# Designing a minibinder for RPB7

The target is DNA-directed RNA polymerase II subunit RPB7 from Cryptophyceae.

Target sequence: MFYHVKKLTKNLEVDPKDYGPALNDTIKRKLTNEVDNTCSERYGFIIKVFNIDIERLEGKINPTGMNPGGTAIFKVPYDAIVFKPFRGEVLNGIVKTSAQQGLFVQCGPLQVFIAKTNLSSEDNQIVWNPEHSPPCWMSEDGKVVIQDGSHMRLRLIGVRMSNDITNANAVGTILDDYLGPLES

Starting design, a 70-residue minibinder: DLEAILFEAISLYWEGKEEIKENGDVSEEAEEEVDDFLSEIIEILEDPDGPDKERKIQELVEEFKERIFQ

In silico complex, binder last:
């Protein structure tokens, strides 16, 4: 789910060369670079930083500390839009890879793996076709092709969040009447 | 479906930001283009009087795909 999180803060280092009229732009750029496209166990994926409180900073611009080498540290207030995934949540995604072991699906910031046991059933058989170019999962009649760019609706069956984005992952299923490839 | 198109848009944005982080040599103009994409989507969503949010976001998604996936 997407959330607006308020009253966040970040400590930023600013070089003396940027203390002039461009300080505000430097702070906004550095905050965005350090916080956007990151994740945490507490807040999930940080999508966008906004409402950077420059007016408070400008009115009381005193560094909270100094690093060796003459840089200053500013404590910068801001808000963020975040995405926090939950087990059992139904998500929309785009297939990134159709591989023999299953599907890799991108659902916003979250990568979701759908194992082959979670993508095919007796009532809706999806089979691995190594002869397709590129190889992919598809229905036996060929009407449904699941490849890079295919739209997918899935349910999360496991979620692991982390403070390191490379360790954030999830597993999902499309074995339900209203899940699976979306017609486009 | 607005939710499905929004998830597609966020997926494209996130992939663009990850490419910027991995390559390191991406121009500031390309980085701004990715940030502007998300900012325009947020503006459409937050406009209480805005009509046709789904269509507007889908058009932005298609334009972004053309610029990024040459």
């Amino acid at each position: 789910m997407f959330y607006h999180v308020k009253k966040l803060t970040k400590n930023l280092e600013v070089d003396p060369k940027d203390y002039g009229p461009a300080l505000n732009d430097t702070i906004k750029r550095k905050l965005t670079n350090e916080v956007d496209n990151t994740c945490s166990e507490r807040y999930g994926f940080i999508i966008k930083v906004f409402n950077i409180d420059i007016e408070r900073l400008e009115g009381k611009i005193n560094p909270t500390g100094m690093n060796p080498g003459g840089t200053a540290i500013f404590k910068v207030p801001y808000d963020a839009i975040v995405f926090k995934p939950f087990r059992g949540e139904v998500l929309n995604g785009i297939v990134k890879t159709s591989a023999q072991q299953g599907l890799f699906v991108q659902c916003g910031p979250l990568q979701v793996f759908i194992a082959k046991t979670n993508l095919s059933s007796e009532d809706n058989q999806i089979v691995w076709n190594p002869e397709h170019s590129p190889p992919c999962w598809m229905s036996e009649d060929g009407k449904v092709v699941i490849q890079d760019g295919s739209h997918m609706r899935l349910r999360l069956i496991g979620v692991r969040m982390s403070n390191d984005i490379t360790n954030a992952n999830a597993v999902g299923t499309i074995l339900d009447d209203y899940l699976g490839p979306l017609e486009s | 479906d607005l939710e499905a198109i929004l998830f597609e848009a966020i997926s494209l944005y996130w992939e663009g930001k990850e490419e910027i982080k991995e390559n390191g040599d991406v121009s500031e103009e390309a980085e701004e283009e990715v940030d502007d994409f998300l900012s325009e989507i947020i503006e459409i969503l937050e406009d209480p009087d805005g009509p046709d949010k789904e269509r507007k976001i889908q058009e932005l998604v298609e334009e972004f795909k053309e610029r990024i996936f040459q």

Every structure and every statement about binding here comes from computational prediction, and none from measurement.

## The two binder helices and the target's strands

The K17S variant looks, in prediction, like a far worse binder than the starting design, which is our initial working design. K17 lies in the binder's first helix and rests against the target's N37. Serine is probably too short to reach that far, but the variant cannot be placed reliably on the target, so its contacts are unknown. The mutation is discarded.

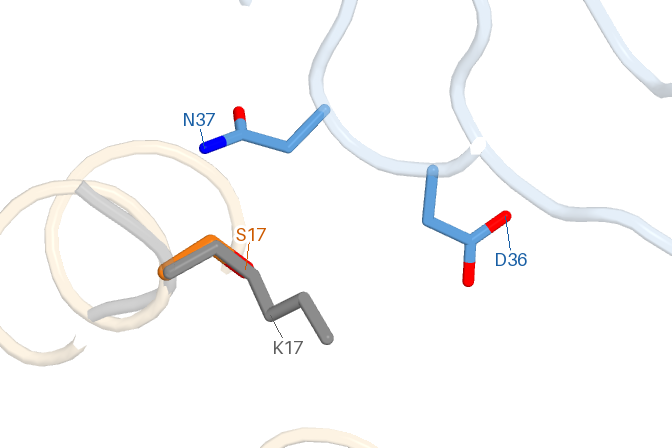
K17S overlaid on the earlier design's pose near target D36 and N37, with the old side chain in gray, the new one in orange and target residues in blue. Throughout, dashed lines are the polar contacts of just the one model drawn; some don't hold up in repeat predictions, and the text doesn't count them.

Following I10V, S11T, W14I and E22R together, the target is predicted to be bound far worse than by the working design. All four lie in the first helix. The binder's I10 meets target F2, I47 and G108, while its S11 hydrogen-bonds to the backbone of target Q106 and G108. Its W14 spreads across target N37, F45, I47, P109 and I165, and its E22 has no lasting partner. The set shrinks two hydrophobic side chains, adds a branch and reverses a charge. No dependable complex emerges, and no single mutation can be blamed.

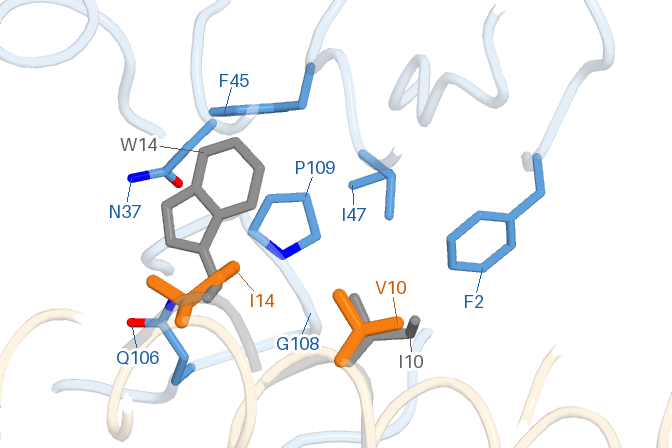
W14I and I10V overlaid on the earlier pose, with target F2, N37, F45, I47, Q106, G108 and P109.

The expected effect of E3D, A4Q, E18D and I42V is to reduce binding sharply. In the first helix, A4 sits against target N92, E3 grazes the same residue, and E18 brushes target N37 and I165. In the second helix, I42 lies against target K48 and I81. The substitutions seem mild, but aspartate and valine favor helices less than the residues they replace. That may contribute, although the variant's position is too uncertain to say. The set is dropped.

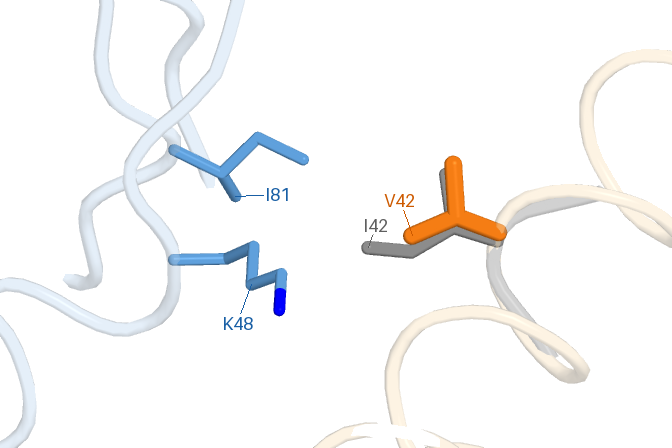
I42V overlaid on the earlier pose, beside target K48 and I81.

For K17L, the prediction is much weaker binding. Leucine offers more hydrocarbon than serine, yet it too leaves the binder without a well-defined place on the target. Both replacements lack lysine's length and positive charge. Either property could matter, at target N37 or within the binder's own fold, and the modest original contact does not explain so large an effect. K17 stays.

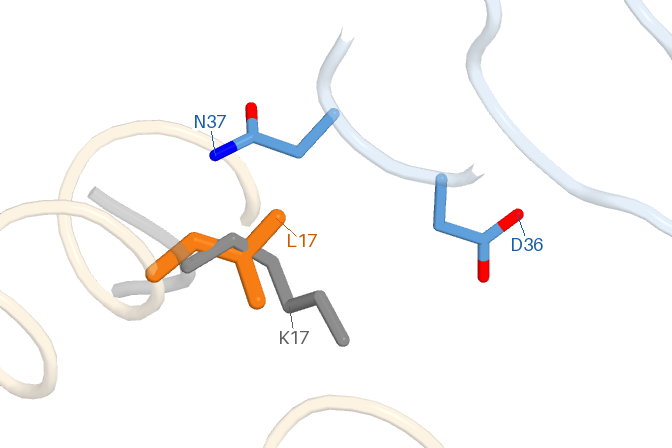
K17L overlaid on the earlier pose, near target D36 and N37.

With F7N, S11Y, K17T and S39Y, predicted affinity is severely compromised. F7, in the binder's first helix, nestles among target F2, F83, L91, N92 and C107, a largely hydrophobic patch that should suit asparagine poorly. Tyrosine puts a large ring where the binder's small S11 approaches the target backbone, and K17 is again removed. S39, in the second helix, only skims target K48. There are several plausible causes and no trustworthy arrangement to separate them, so none of the mutations is kept.

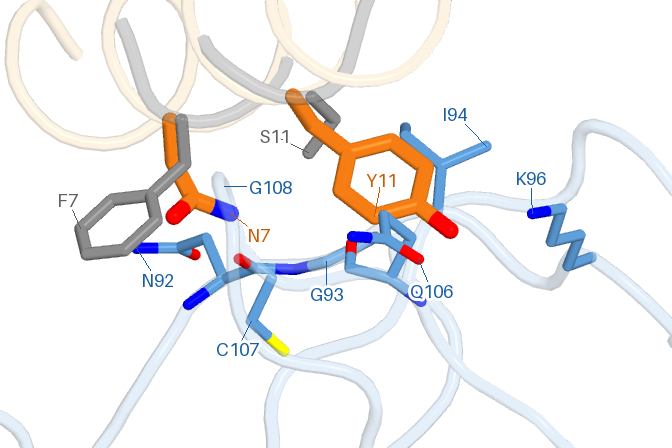
F7N and S11Y overlaid on the earlier pose, with target N92, G93, I94, K96, Q106, C107 and G108.

The variant carrying E8P, I10Q, Y13H and D35K also looks like a far worse binder in prediction, with no settled way of docking. In the working design, E8 leans on target I94 and H151, Y13 hydrogen-bonds to the backbone of target I47, and D35, in the second helix, lightly contacts target K48. Proline can disrupt a helix, glutamine makes the binder's hydrophobic position 10 polar, histidine has less reach than tyrosine, and lysine brings like charges together. Any of these could be responsible. The working design is unchanged.

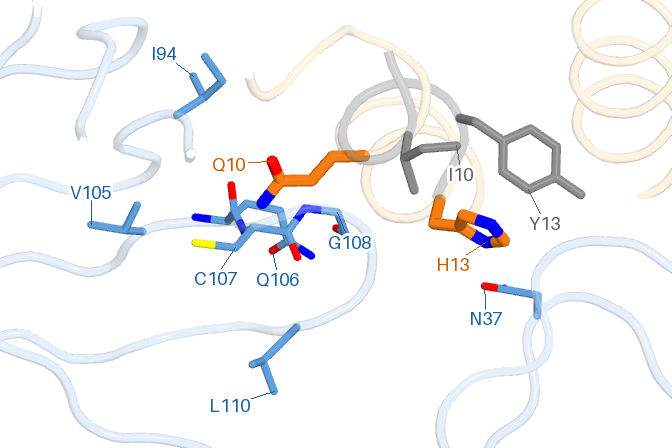
I10Q and Y13H overlaid on the earlier pose, with target N37, I94, V105, Q106, C107, G108 and L110.

## The patch around target F2 and F83

Following F7M, the target is expected to be bound better than by the working design. Methionine retains the contacts with target F2, F83 and C107, gives up L91 and N92, and reaches G108. Elsewhere, the binder's W14 gains target I46 and its I42 loses target I81. Methionine is hydrophobic like phenylalanine but slimmer and more flexible, which may let the helix settle more comfortably against this patch. F7M enters the working design.

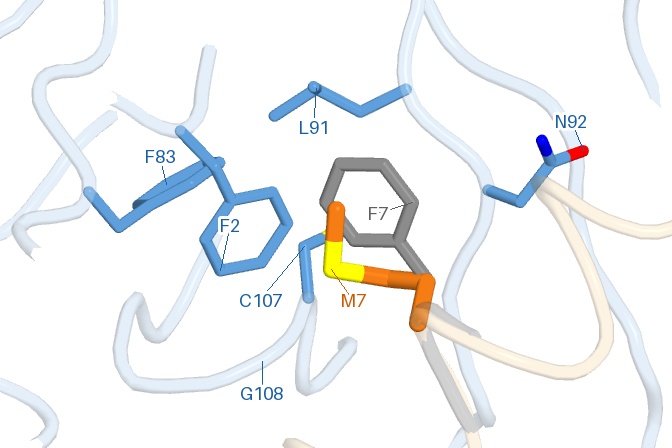
F7M among target F2, F83, L91, N92, C107 and G108.

## Acidic positions on the binder

What D1E, E3V, E15N and E18L do together, according to the prediction, is greatly reduce binding. The binder's D1, in the loop before the first helix, forms a salt bridge with target R153. Within the helix, E15 forms another with target K96, E18 now hydrogen-bonds to target N37, and E3 makes glancing contact with target N92. The set removes three negative charges and the pairings at binder positions 15 and 18. No reliable complex results, the individual effects remain unknown, and the set is rejected.

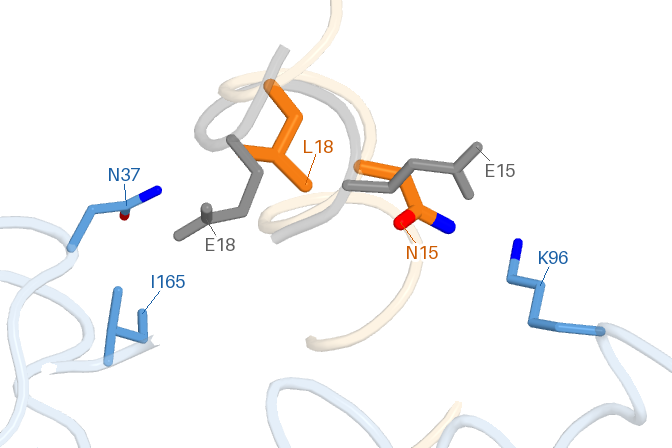
E18L and E15N with target N37, K96 and I165.

For E46M, the prediction is a large loss of binding. E46 lies in the binder's second helix and has no persistent contact with the target in the working design, yet exchanging it for an uncharged side chain leaves the docking unresolved. The contacts do not explain this result. E46 is retained.

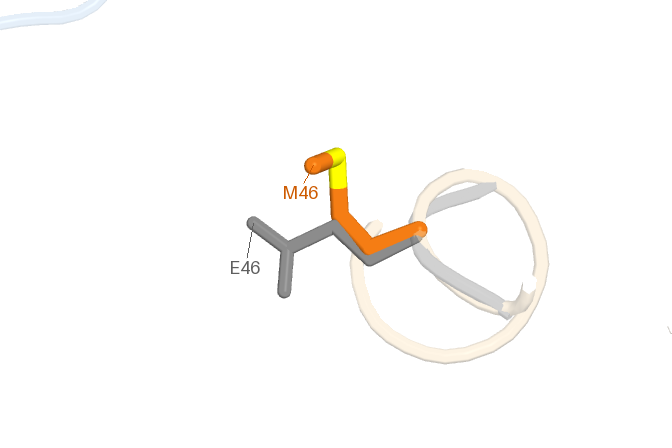
E46M overlaid on the earlier pose, with no target residue close enough to be drawn.

## The middle of the first helix

With W14I alone, predicted affinity is compromised. Tryptophan covers target N37, F45, I46, I47, P109 and I165, whereas isoleucine keeps only P109. The binder gains contacts from L6 to target F2 and from I42 to target F50 and I81. It loses the salt bridge from D1 to target R153 and the contacts of A4 and E8 with target N92 and I94. In this setting, the gains apparently fail to replace the surface that the broad ring covers. W14 stays in the working design.

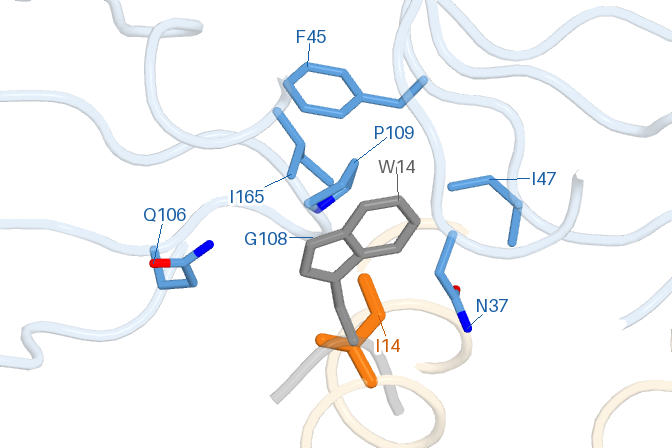
W14I with target N37, F45, I47, Q106, G108, P109 and I165.

The S11N variant looks like a worse binder in the model. Serine sits close against target G108 and hydrogen-bonds to its backbone. Asparagine keeps that bond and adds one to the backbone of target N92, but the binder shifts. Its L6, W14 and I42 pick up target F2, G108 and F50, respectively, while its D1, A4 and M7 lose target R153, N92 and G108. The longer side chain probably needs more room than this spot offers, so an extra hydrogen bond need not be a net gain. The mutation is set aside.

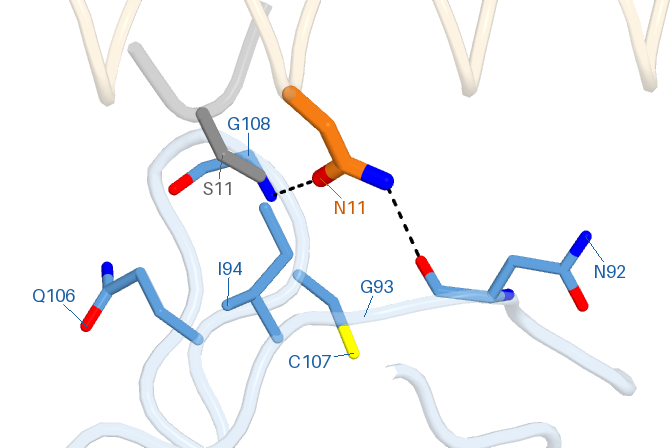
S11N with target N92, G93, I94, Q106, C107 and G108.

Following E8L, the target is predicted to be bound less well than by the working design. Leucine might seem a natural partner for target I94, but glutamate already lies against that residue, and leucine finds no further partner. Meanwhile, the binder's M7 and S11 lose their close fit against target G108, and its W14 loses target I46. A small change in how the helix sits may account for the result. E8 remains.

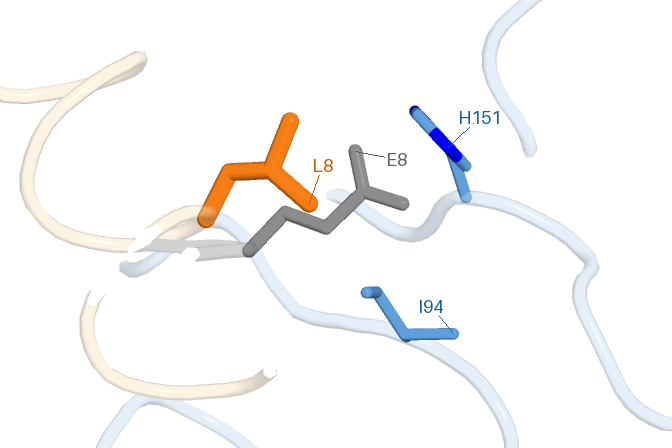
E8L beside target I94 and H151.

The computed effect of Y13L is to reduce binding drastically. The binder's tyrosine hydrogen-bonds to the backbone of I47, in a target strand. Leucine has neither the hydroxyl group nor the long aromatic ring, and the variant finds no convincing position on the target. The loss of either feature could be the cause. Y13 is kept.

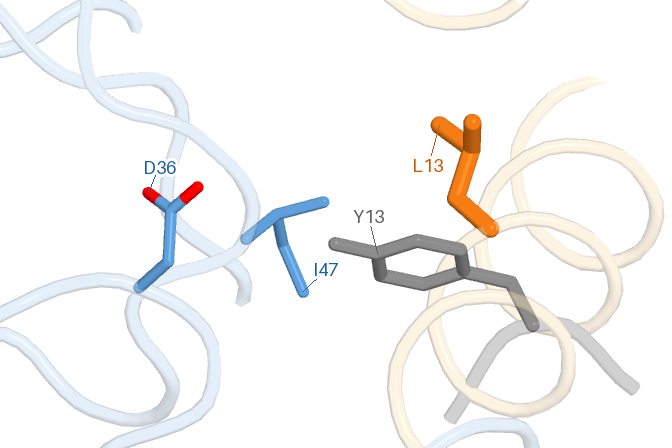
Y13L near target D36 and I47.

For I10V alone, the prediction is enhanced binding. In the working design, isoleucine touches target F2 and G108, while valine, one carbon smaller, touches F2 and I47. The binder's L6 now reaches target F2, and its Y13 gains a hydrogen bond to target N37 and a contact with K48. In exchange, the binder's D1, M7 and E8 lose target R153, G108 and I94. Trimming the side chain while keeping it hydrophobic seems to let the helix lean toward the I47 side of the site. I10V joins F7M in the working design.

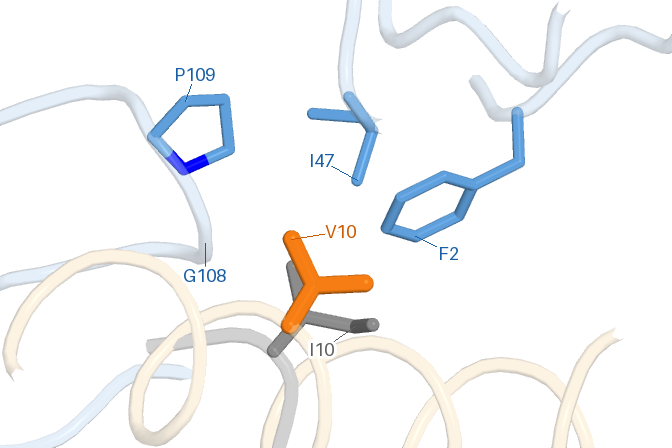
I10V with target F2, I47, G108 and P109.

## Around target N92, G108 and I94

With A4R, predicted affinity is essentially unaltered. Alanine, near the start of the binder's first helix, now only brushes target N92. Arginine makes fuller contact with that residue but forms no salt bridge. The position is probably exposed enough to accommodate a long side chain without benefiting from it. The working design keeps A4.

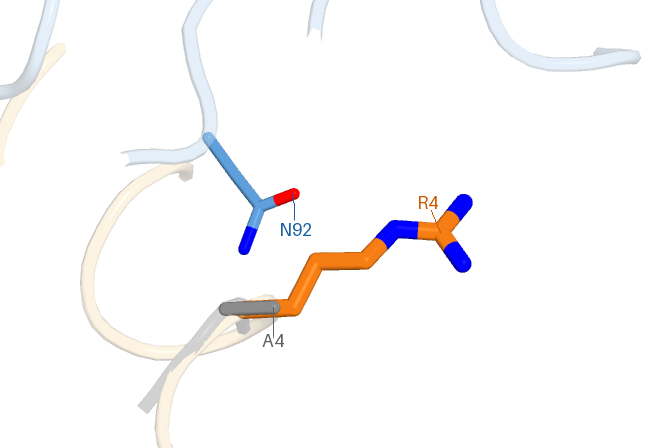
A4R beside target N92.

The S11D variant looks like a much poorer binder in prediction and cannot be positioned with any certainty. Serine's hydroxyl can either donate or accept a hydrogen bond at the backbone of target G108. Aspartate is larger, is charged and normally only accepts. Together with S11N, this suggests a tight site that favors a compact, neutral side chain. The mutation is discarded.

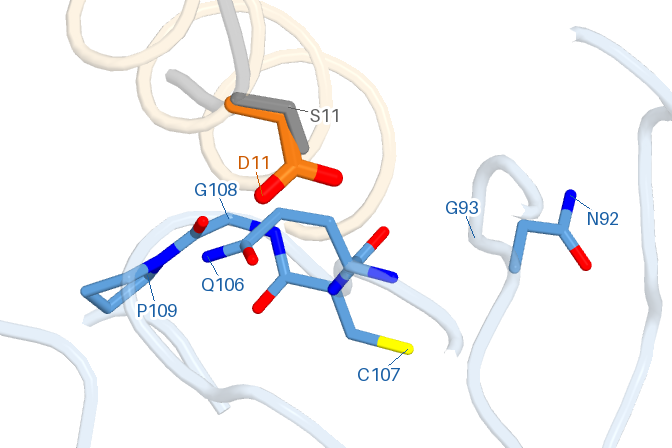
S11D overlaid on the earlier pose, with target N92, G93, Q106, C107, G108 and P109.

Following L6W, the target is expected to be bound about as well as by the working design. Both side chains rest against target F2 from the first helix. The binder's M7 regains target N92 and G108, and its E8 regains target I94. However, its Y13 loses the hydrogen bond to target N37, and both Y13 and I42 lose target K48. The larger ring appears to trade contacts on one side of the site for contacts on the other. L6 stays.

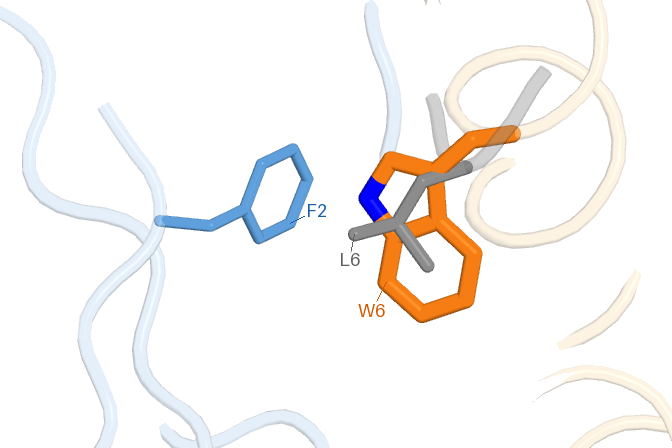
L6W beside target F2.

What S11T, W14I, E15L and L38M do together is boost predicted binding. Threonine preserves the hydrogen bond to the backbone of target G108 and, with its extra methyl group, also meets target I94 and Q106. The binder's E15 has no stable partner by this stage, whereas L15 lies across target I94, K96 and Q106. Nearby, the binder's L12 reaches target I94, and its E18 forms a salt bridge with target K96. In the second helix, M38 contacts target K48 just as leucine does.

There are losses too. The binder's I14 only skims target N37, Q106, G108 and P109, in place of tryptophan's broad coverage. Its Y13 gives up the hydrogen bonds to target N37 and the I47 backbone, along with the contact with K48. New packing around target I94 may outweigh these losses, but no one mutation can take the credit. Context evidently matters: W14I alone lowers predicted binding, and S11T, W14I and I10V fare very poorly when combined with E22R in the starting design. All four mutations of this variant are carried forward.

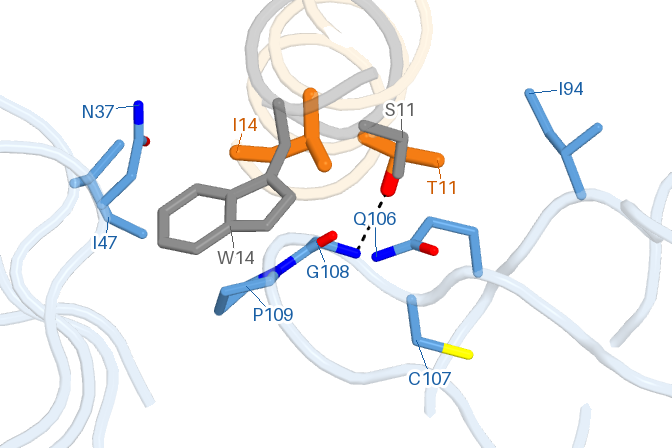
W14I and S11T with target N37, I47, I94, Q106, C107, G108 and P109.

## The assembled interface

This last variant is the best design overall. It carries F7M, I10V, S11T, W14I, E15L and L38M, its modelled interface is well defined, and it is predicted to bind far better than the starting design.

Final design: DLEAILMEAVTLYILGKEEIKENGDVSEEAEEEVDDFMSEIIEILEDPDGPDKERKIQELVEEFKERIFQ

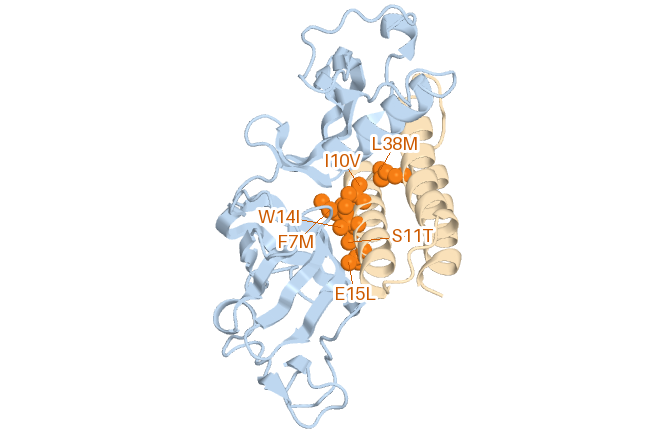
The whole final complex, with the target in pale blue, the binder in pale orange and the side chains that differ from the start as orange spheres.

The predictions favor a helix that lays moderately sized hydrophobic side chains along the target's strands. Binder position 7 suits a flexible methionine against target F2, F83 and C107, and position 10 suits a compact valine against target F2, I47 and G108. Position 11 calls for a small hydroxyl-bearing residue that hydrogen-bonds to the backbone of target G108. The binder's T11, L12 and L15 cover target I94, and its E18 pairs with target K96. Position 14 favors tryptophan when changed alone, with isoleucine accommodated only in the final combination.

Supporting contacts come from the binder's E3 and L6 at target F2 and its Y13 at target I47. In the second helix, M38 and I42 meet target K48, and I42 also reaches target F50 and I81. The binder's E46 ends up hydrogen-bonded to target H4 and resting against F50.

The predictions argue against asparagine or aspartate at binder position 11, leucine at 8 or 13, serine or leucine in place of K17, and methionine in place of E46. Extra bulk at positions 4 and 6 brings no expected gain. What they favor on this target is a close hydrophobic fit, with a small polar side chain where the helix meets the target's backbone.